Student: Which surface of the target does this binder cover?

Tutor: A mostly helical patch and neighboring strands on a NIPSNAP domain-containing protein from a Chloroflexota bacterium. Every structure and outcome here is computed, with nothing measured experimentally.

Student: The target sequence is: MGEYCSVRVWHLKTGASTAELEVLAASGIAEMHRWIPGLQQLSLVRLPQAQYLMISVFSSYQAYTFWRQVEEEGPDYWERYASVLMHWEQLVRLADEFHGDFIPLQHSPDLEREEPRKSI

The starting nanobody is: QVQLQESGGGLVQAGGSLRLSCAASGNILRRYSMGWYRQAPGKEREFVAGILASYTLYADSVKGRFTISRDNAKNTVYLQMNSLKPEDTAVYYCAADRFFYIDEYWGQGTQVTVSS

Folding the sequences together gives this model.
Amino acid sequence: MGEYCSVRVWHLKTGASTAELEVLAASGIAEMHRWIPGLQQLSLVRLPQAQYLMISVFSSYQAYTFWRQVEEEGPDYWERYASVLMHWEQLVRLADEFHGDFIPLQHSPDLEREEPRKSI
Amino acid sequence: QVQLQESGGGLVQAGGSLRLSCAASGNILRRYSMGWYRQAPGKEREFVAGILASYTLYADSVKGRFTISRDNAKNTVYLQMNSLKPEDTAVYYCAADRFFYIDEYWGQGTQVTVSS
Repeated sequence: MGEYCSVRVWHLKTGASTAELEVLAASGIAEMHRWIPGLQQLSLVRLPQAQYLMISVFSSYQAYTFWRQVEEEGPDYWERYASVLMHWEQLVRLADEFHGDFIPLQHSPDLEREEPRKSI
Repeated sequence: QVQLQESGGGLVQAGGSLRLSCAASGNILRRYSMGWYRQAPGKEREFVAGILASYTLYADSVKGRFTISRDNAKNTVYLQMNSLKPEDTAVYYCAADRFFYIDEYWGQGTQVTVSS
């Protein structure tokens, strides 16, 4: 069972500030995700022409599906983070979304010298 | 399928009030950010007010004068507009947006005209 990835393509709205968006992402979007089980990576990539990719890597497909359930069916989630979500909506619109198996082509740096173990 | 129907627009004198309604089909208010937008002739459509769960957000130009609210039992969102000014004249649109999905809906719009 391998890692699973979500990619969302955001377009910055006319007149929106990239600096404001990146601050909101680093504080608000990151805070929304800090306790999601199995989330291993959350990144924002600035692209040309006022676009961004938001990349989320999960330990498994099951971790990804749990995260989707929280987004879809978690009223406490929406209540807790409504301010972040409403401000995010004022800065960007979602243009596209993809998800699939995450296939790393490069091994992580060898900082702790642990041999990788594959999960069953 | 989601459908949004605005009502309550009309002609009003400056200083007056109007209440717009947006009736939604389906079980939408729980999952969607609901909002009001407006477009005056020759201008871009602009955000007026939004509501998600219990959180409300207003454009600076309407803060203190307009109030967004919802009635979940009636599946309806309201915009109470007080102290209306001629510059509030526009077509007002109700919109529903589901965060993290490419899934948005718009009403047909209702005309609000504020005379001096």

Numbering is sequential along each chain, not an antibody scheme. Each round changes the incumbent, the best binder so far.

First comes F99V/F100W in CDR3. F99 touches target L85, M86 and E89; F100 touches target R8, W10, M32, E71 and L85. How would this alter engagement?

Tutor: It strengthens predicted engagement and becomes the incumbent. V99 trades target M86 for W10, while W100 adds target H33, M54 and a hydrogen bond to Y77. The larger ring may fill this site better beside a smaller neighbor.

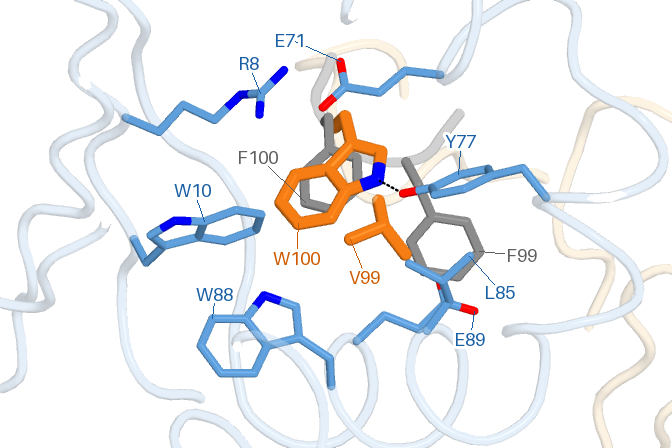
F99V/F100W, with old side chains gray, new ones orange and target residues, including W10, Y77 and L85, blue. Each close-up shows one of several predicted models, with close polar atoms joined by dashes; only those that persist from model to model count as bonds in the text.

Student: Binder Y32 has no lasting contact, while S54 hydrogen-bonds to target E79. Is Y32V/S54Y expected to enhance or reduce affinity?

Tutor: Expected to reduce it. V32 stays uninvolved, Y54 rests against target E79 and bonds to its backbone, and binder V99 loses target W10 and E89. Either change might unsettle CDR3.

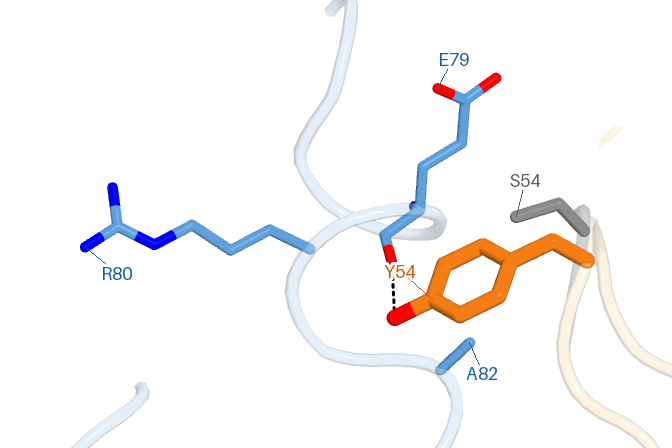
S54Y beside target E79, R80 and A82.

Student: Binder R30 grazes target W78, and L57 lies against target M86, H87 and Q90. Is R30D/L57F an upgrade or a downgrade?

Tutor: A large predicted downgrade. D30 makes no stable contact, F57 loses target M86, and binder Y55 loses target H87. The ring may fit poorly, though the aspartate could contribute.

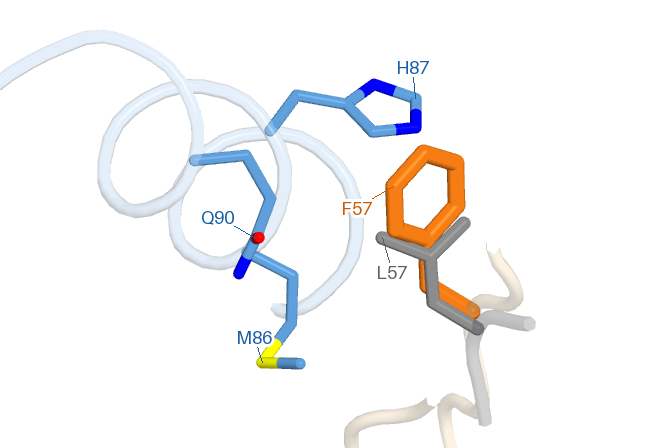
L57F beside target M86, H87 and Q90.

Student: Binder D97 sits near target E89, and Y101 hydrogen-bonds to target E72. What would D97I/Y101F do to engagement?

Tutor: It strengthens modelled engagement, and both changes carry forward. I97 packs against target E89, and F101 against target R68, E71 and E72. Relieving repulsion between two acids plausibly helps, but neither change is isolated.

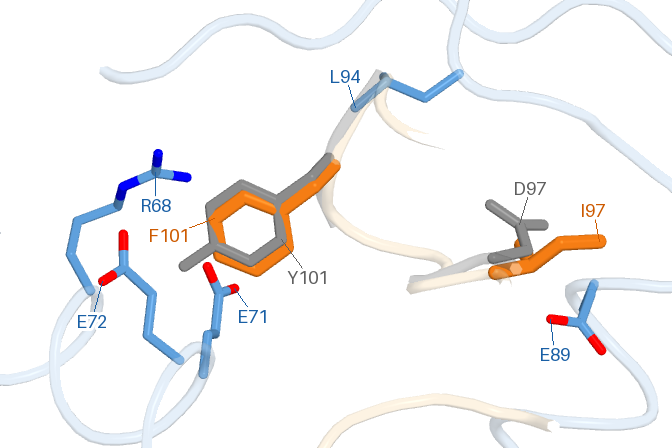
D97I/Y101F with target R68, E71, E72 and E89.

Student: Binder L52 contacts target A82, L85 and M86, while R98 brushes target E72. Should L52M/R98G raise or lower affinity?

Tutor: It is expected to lower it. M52 keeps those partners, G98 has none, and binder V99 loses target W10 and W88. Glycine may loosen CDR3 here.

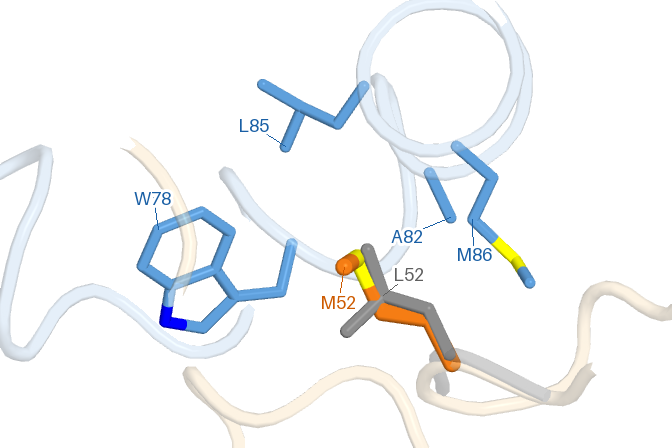
L52M with target A82, L85 and M86.

Student: Binder L57 now touches target M86 and H87, and V99 touches target W10, L85, W88 and E89. Is L57V/V99N a step up or down?

Tutor: A large step down in predicted binding. V57 retains only target M86. N99 keeps target E89 and bonds to the backbone of target V92, but leaves the hydrophobic cluster, which probably suits a polar amide poorly.

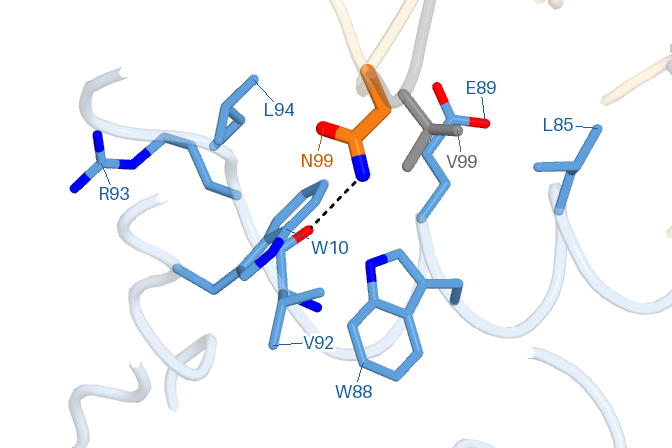
V99N with target W10, W88, E89 and V92.

Student: From those same contacts, how would L57I/V99L affect engagement?

Tutor: It greatly weakens computed engagement. L99 keeps valine's partners, but I57 and binder Y55 both lose target H87. Both changes preserve hydrophobicity, so shape seems to matter.

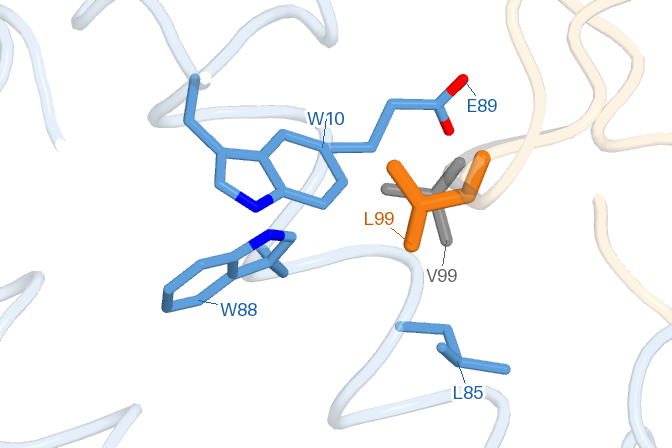
V99L with target W10, L85, W88 and E89.

Student: Binder I97 rests on target E89. Is I97V likely to enhance or reduce affinity?

Tutor: It is expected to do neither, so I97 stays. Valine touches the same glutamate, suggesting that isoleucine's extra carbon adds little.

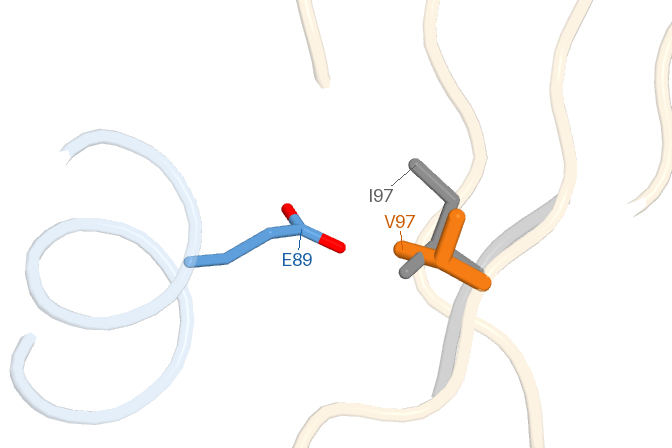
I97V beside target E89.

Student: V99F restores phenylalanine where valine meets target W10, L85, W88 and E89. Upgrade or downgrade?

Tutor: A predicted downgrade. F99 misses both target tryptophans, and binder F101 loses target E71. This single change supports a compact residue here, at least beside binder W100.

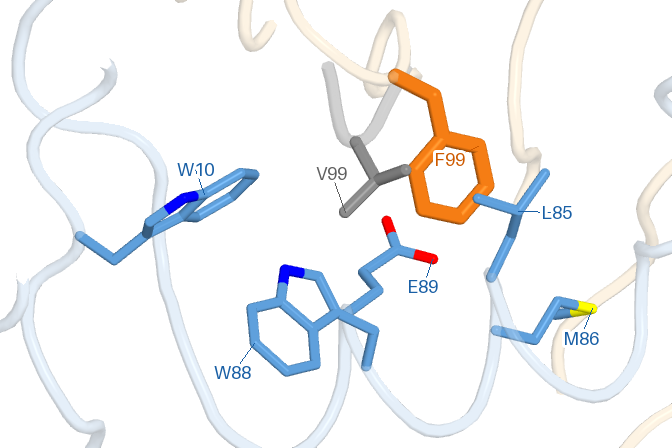
V99F with target W10, L85, W88 and E89.

Student: How would L57M, replacing the leucine against target M86 and H87, influence engagement?

Tutor: Predicted engagement is about unchanged, and L57 stays. Flexible methionine keeps both partners, apparently standing in for leucine. Binder Y55 loses target H87, so that loss alone need not be costly.

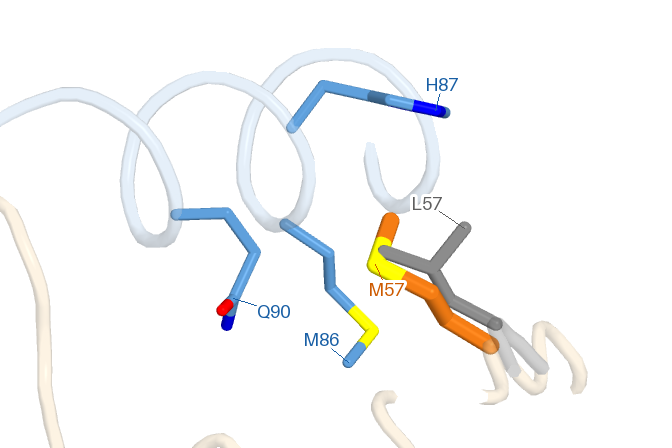
L57M with target M86, H87 and Q90.

Student: Binder I97 touches target E89, and I102 lies along target L94, A95 and D96. Is I97D/I102A expected to be affinity-enhancing or affinity-reducing?

Tutor: Expected to be reducing. D97 puts a negative charge back beside target E89, A102 reaches only target L94, and binder V99 loses its hydrophobic partners. Repulsion is a plausible cause, though the pairing leaves that open.

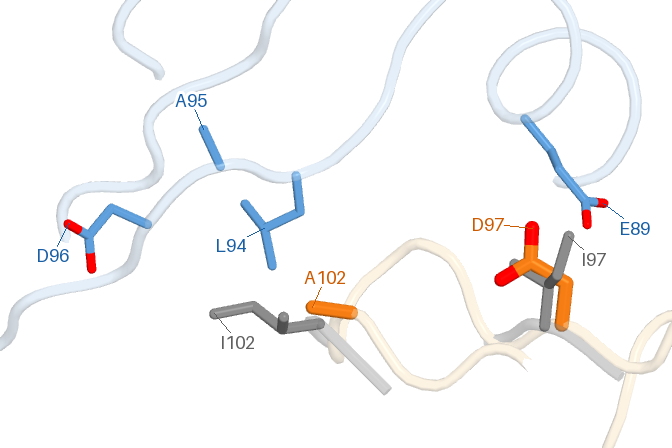
I97D/I102A with target E89, L94, A95 and D96.

Student: Binder F101 leans on target R68, E71 and E72. Is F101E an upgrade or a downgrade?

Tutor: Neither; a predicted sideways move, so F101 stays. E101 gives up the packing and sits near like-charged target E72, but binder R98 gains hydrogen bonds to the target backbone at E71 and E72, perhaps compensating.

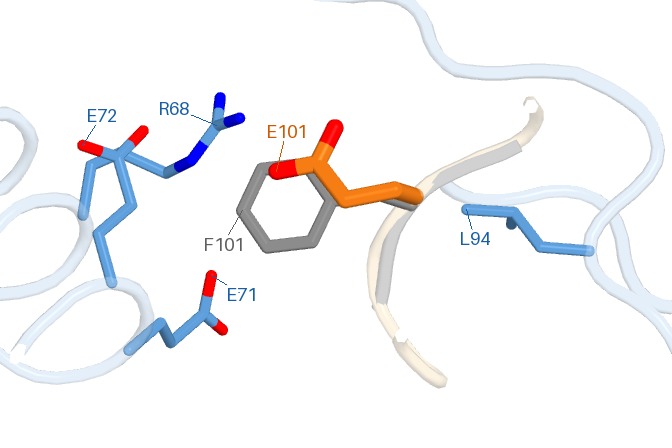
F101E with target R68, E71 and E72.

Student: What would L57F alone do to engagement, given leucine's contacts with target M86 and H87?

Tutor: It weakens modelled engagement. F57 exchanges both for target Q90, and a new salt bridge from binder R31 to target E72 apparently cannot compensate. A rigid ring seems ill-suited to leucine's spot on the helix.

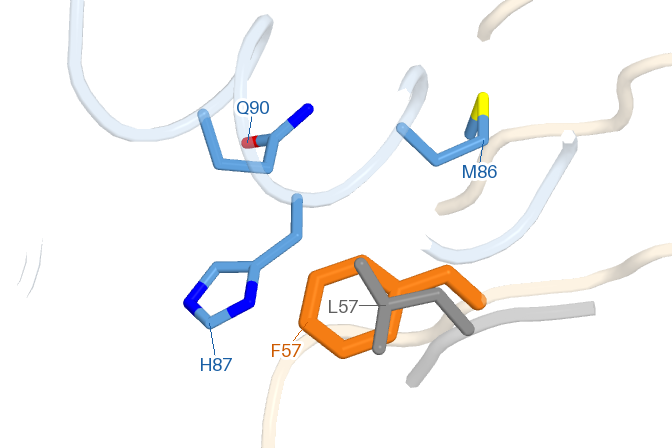
L57F near target M86, H87 and Q90.

Student: Binder R30 only skims target W78. Should R30E increase or decrease affinity?

Tutor: Neither is expected, and R30 stays. E30 skims the same residue, while binder F101 loses target R68. Position 30 is probably too peripheral for charge reversal to matter much.

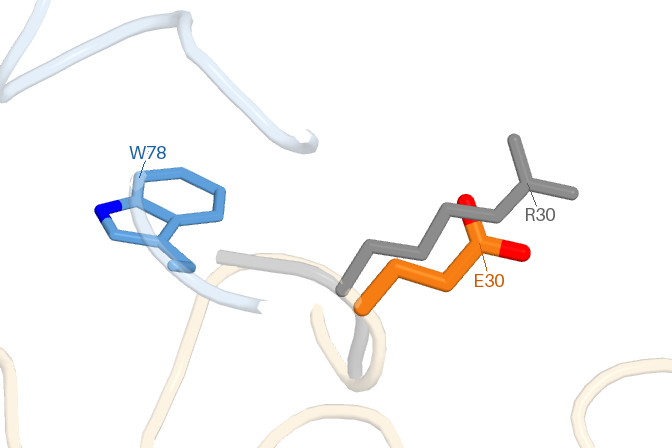
R30E beside target W78.

Student: Binder S54 hydrogen-bonds to target E79, and L57 covers target M86 and H87. Is S54N/L57Q better or worse for binding?

Tutor: Worse, by prediction. N54 has no persistent contact, and Q57 only brushes target M86, H87 and Q90. The lost bond and the thinner nonpolar packing could each contribute.

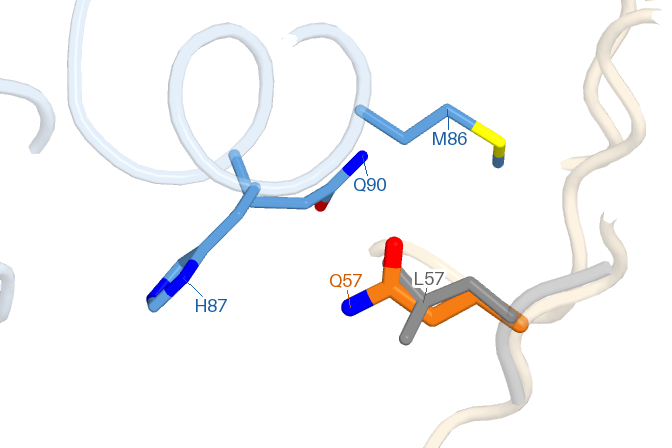
L57Q with target M86, H87 and Q90.

Student: Binder Y55 spans target A82, S83, M86 and H87. How would Y55D alter engagement?

Tutor: It weakens predicted engagement. D55 keeps target A82 and bonds to the backbone of target S83, while binder S54 loses its bond to target E79. A short acid apparently cannot replace a broad ring along this helix.

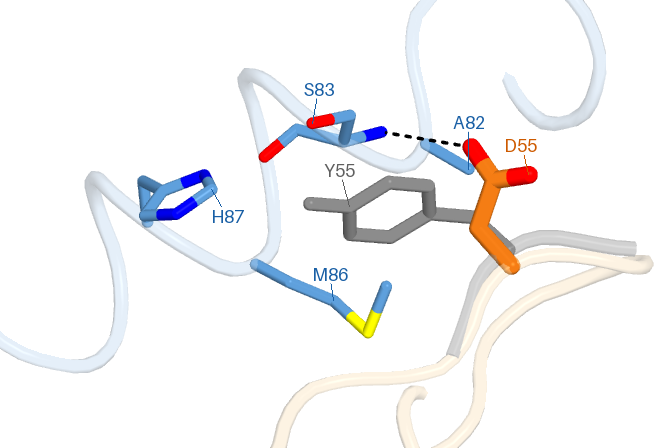
Y55D with target A82, S83, M86 and H87.

Student: Y55N/V99I replaces that same tyrosine, plus the valine against target W10, L85, W88 and E89. Enhancing or reducing?

Tutor: Expected to reduce affinity sharply. N55 holds only target A82, and I99 loses target L85. Removing the ring probably hurts again, and isoleucine may add crowding.

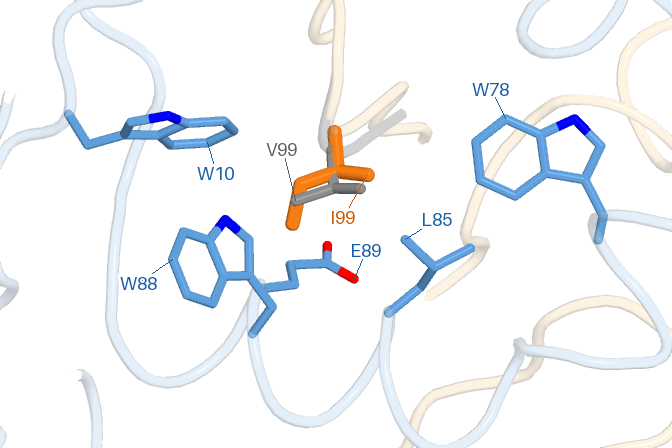
V99I with target W10, L85, W88 and E89.

Student: Binder L52 nestles against target A82, L85 and M86. Is L52W an upgrade or a downgrade?

Tutor: A computed downgrade. W52 adds target W78, and binder R30 gains salt bridges to target D76 and E79. However, binder S54, Y55 and V99 lose target E79, H87 and W10, respectively. The bulk may displace its neighbors.

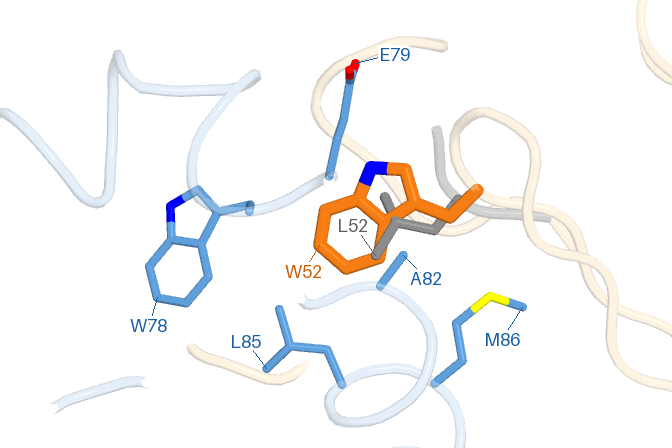
L52W with target W78, A82, L85 and M86.

Student: How would I102G affect engagement, removing the side chain along target L94, A95 and D96?

Tutor: It strengthens predicted engagement and becomes the incumbent. G102 merely grazes target L94, while binder W100 gains target W88 and a hydrogen bond to target E71. Some other contacts go, including binder V99 with target L85. Glycine may let the loop settle differently, though the contacts alone don't explain the gain.

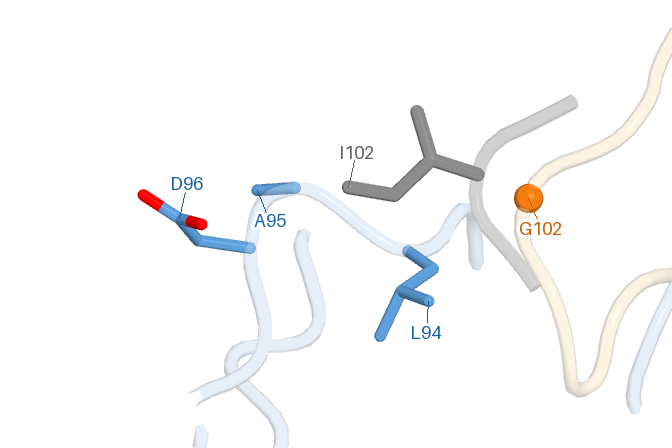
I102G with target L94, A95 and D96.

Student: Which design is best overall?

Tutor: The one carrying D97I/F99V/F100W/Y101F/I102G, predicted to bind far better than the start: QVQLQESGGGLVQAGGSLRLSCAASGNILRRYSMGWYRQAPGKEREFVAGILASYTLYADSVKGRFTISRDNAKNTVYLQMNSLKPEDTAVYYCAAIRVWFGDEYWGQGTQVTVSS

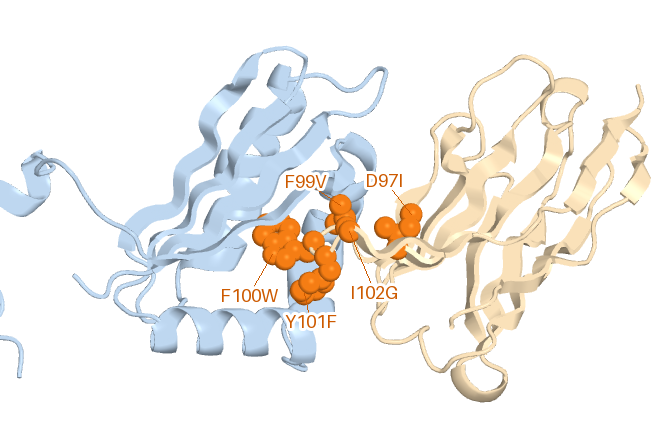
The final complex, with the target pale blue, the binder pale orange and side chains that differ from the start as orange spheres.

Student: So what does this target want from a binder?

Tutor: In CDR3, the predictions favor compact V99 against target W10 and W88, beside a large aromatic, W100, reaching target R8, W10, H33 and E71. They lean toward uncharged isoleucine or valine at 97, next to target E89, and favor glycine at 102. In CDR2, they favor L52, aromatic Y55, and leucine or methionine at 57, together covering the target helix from A82 to H87. Binder positions 30 and 101 appear more tolerant.

They argue against large rings at 52, 57 and 99, short polar residues at 55 and, less certainly, an acid at 97. Matching the shape of this surface seems to matter more than adding contacts.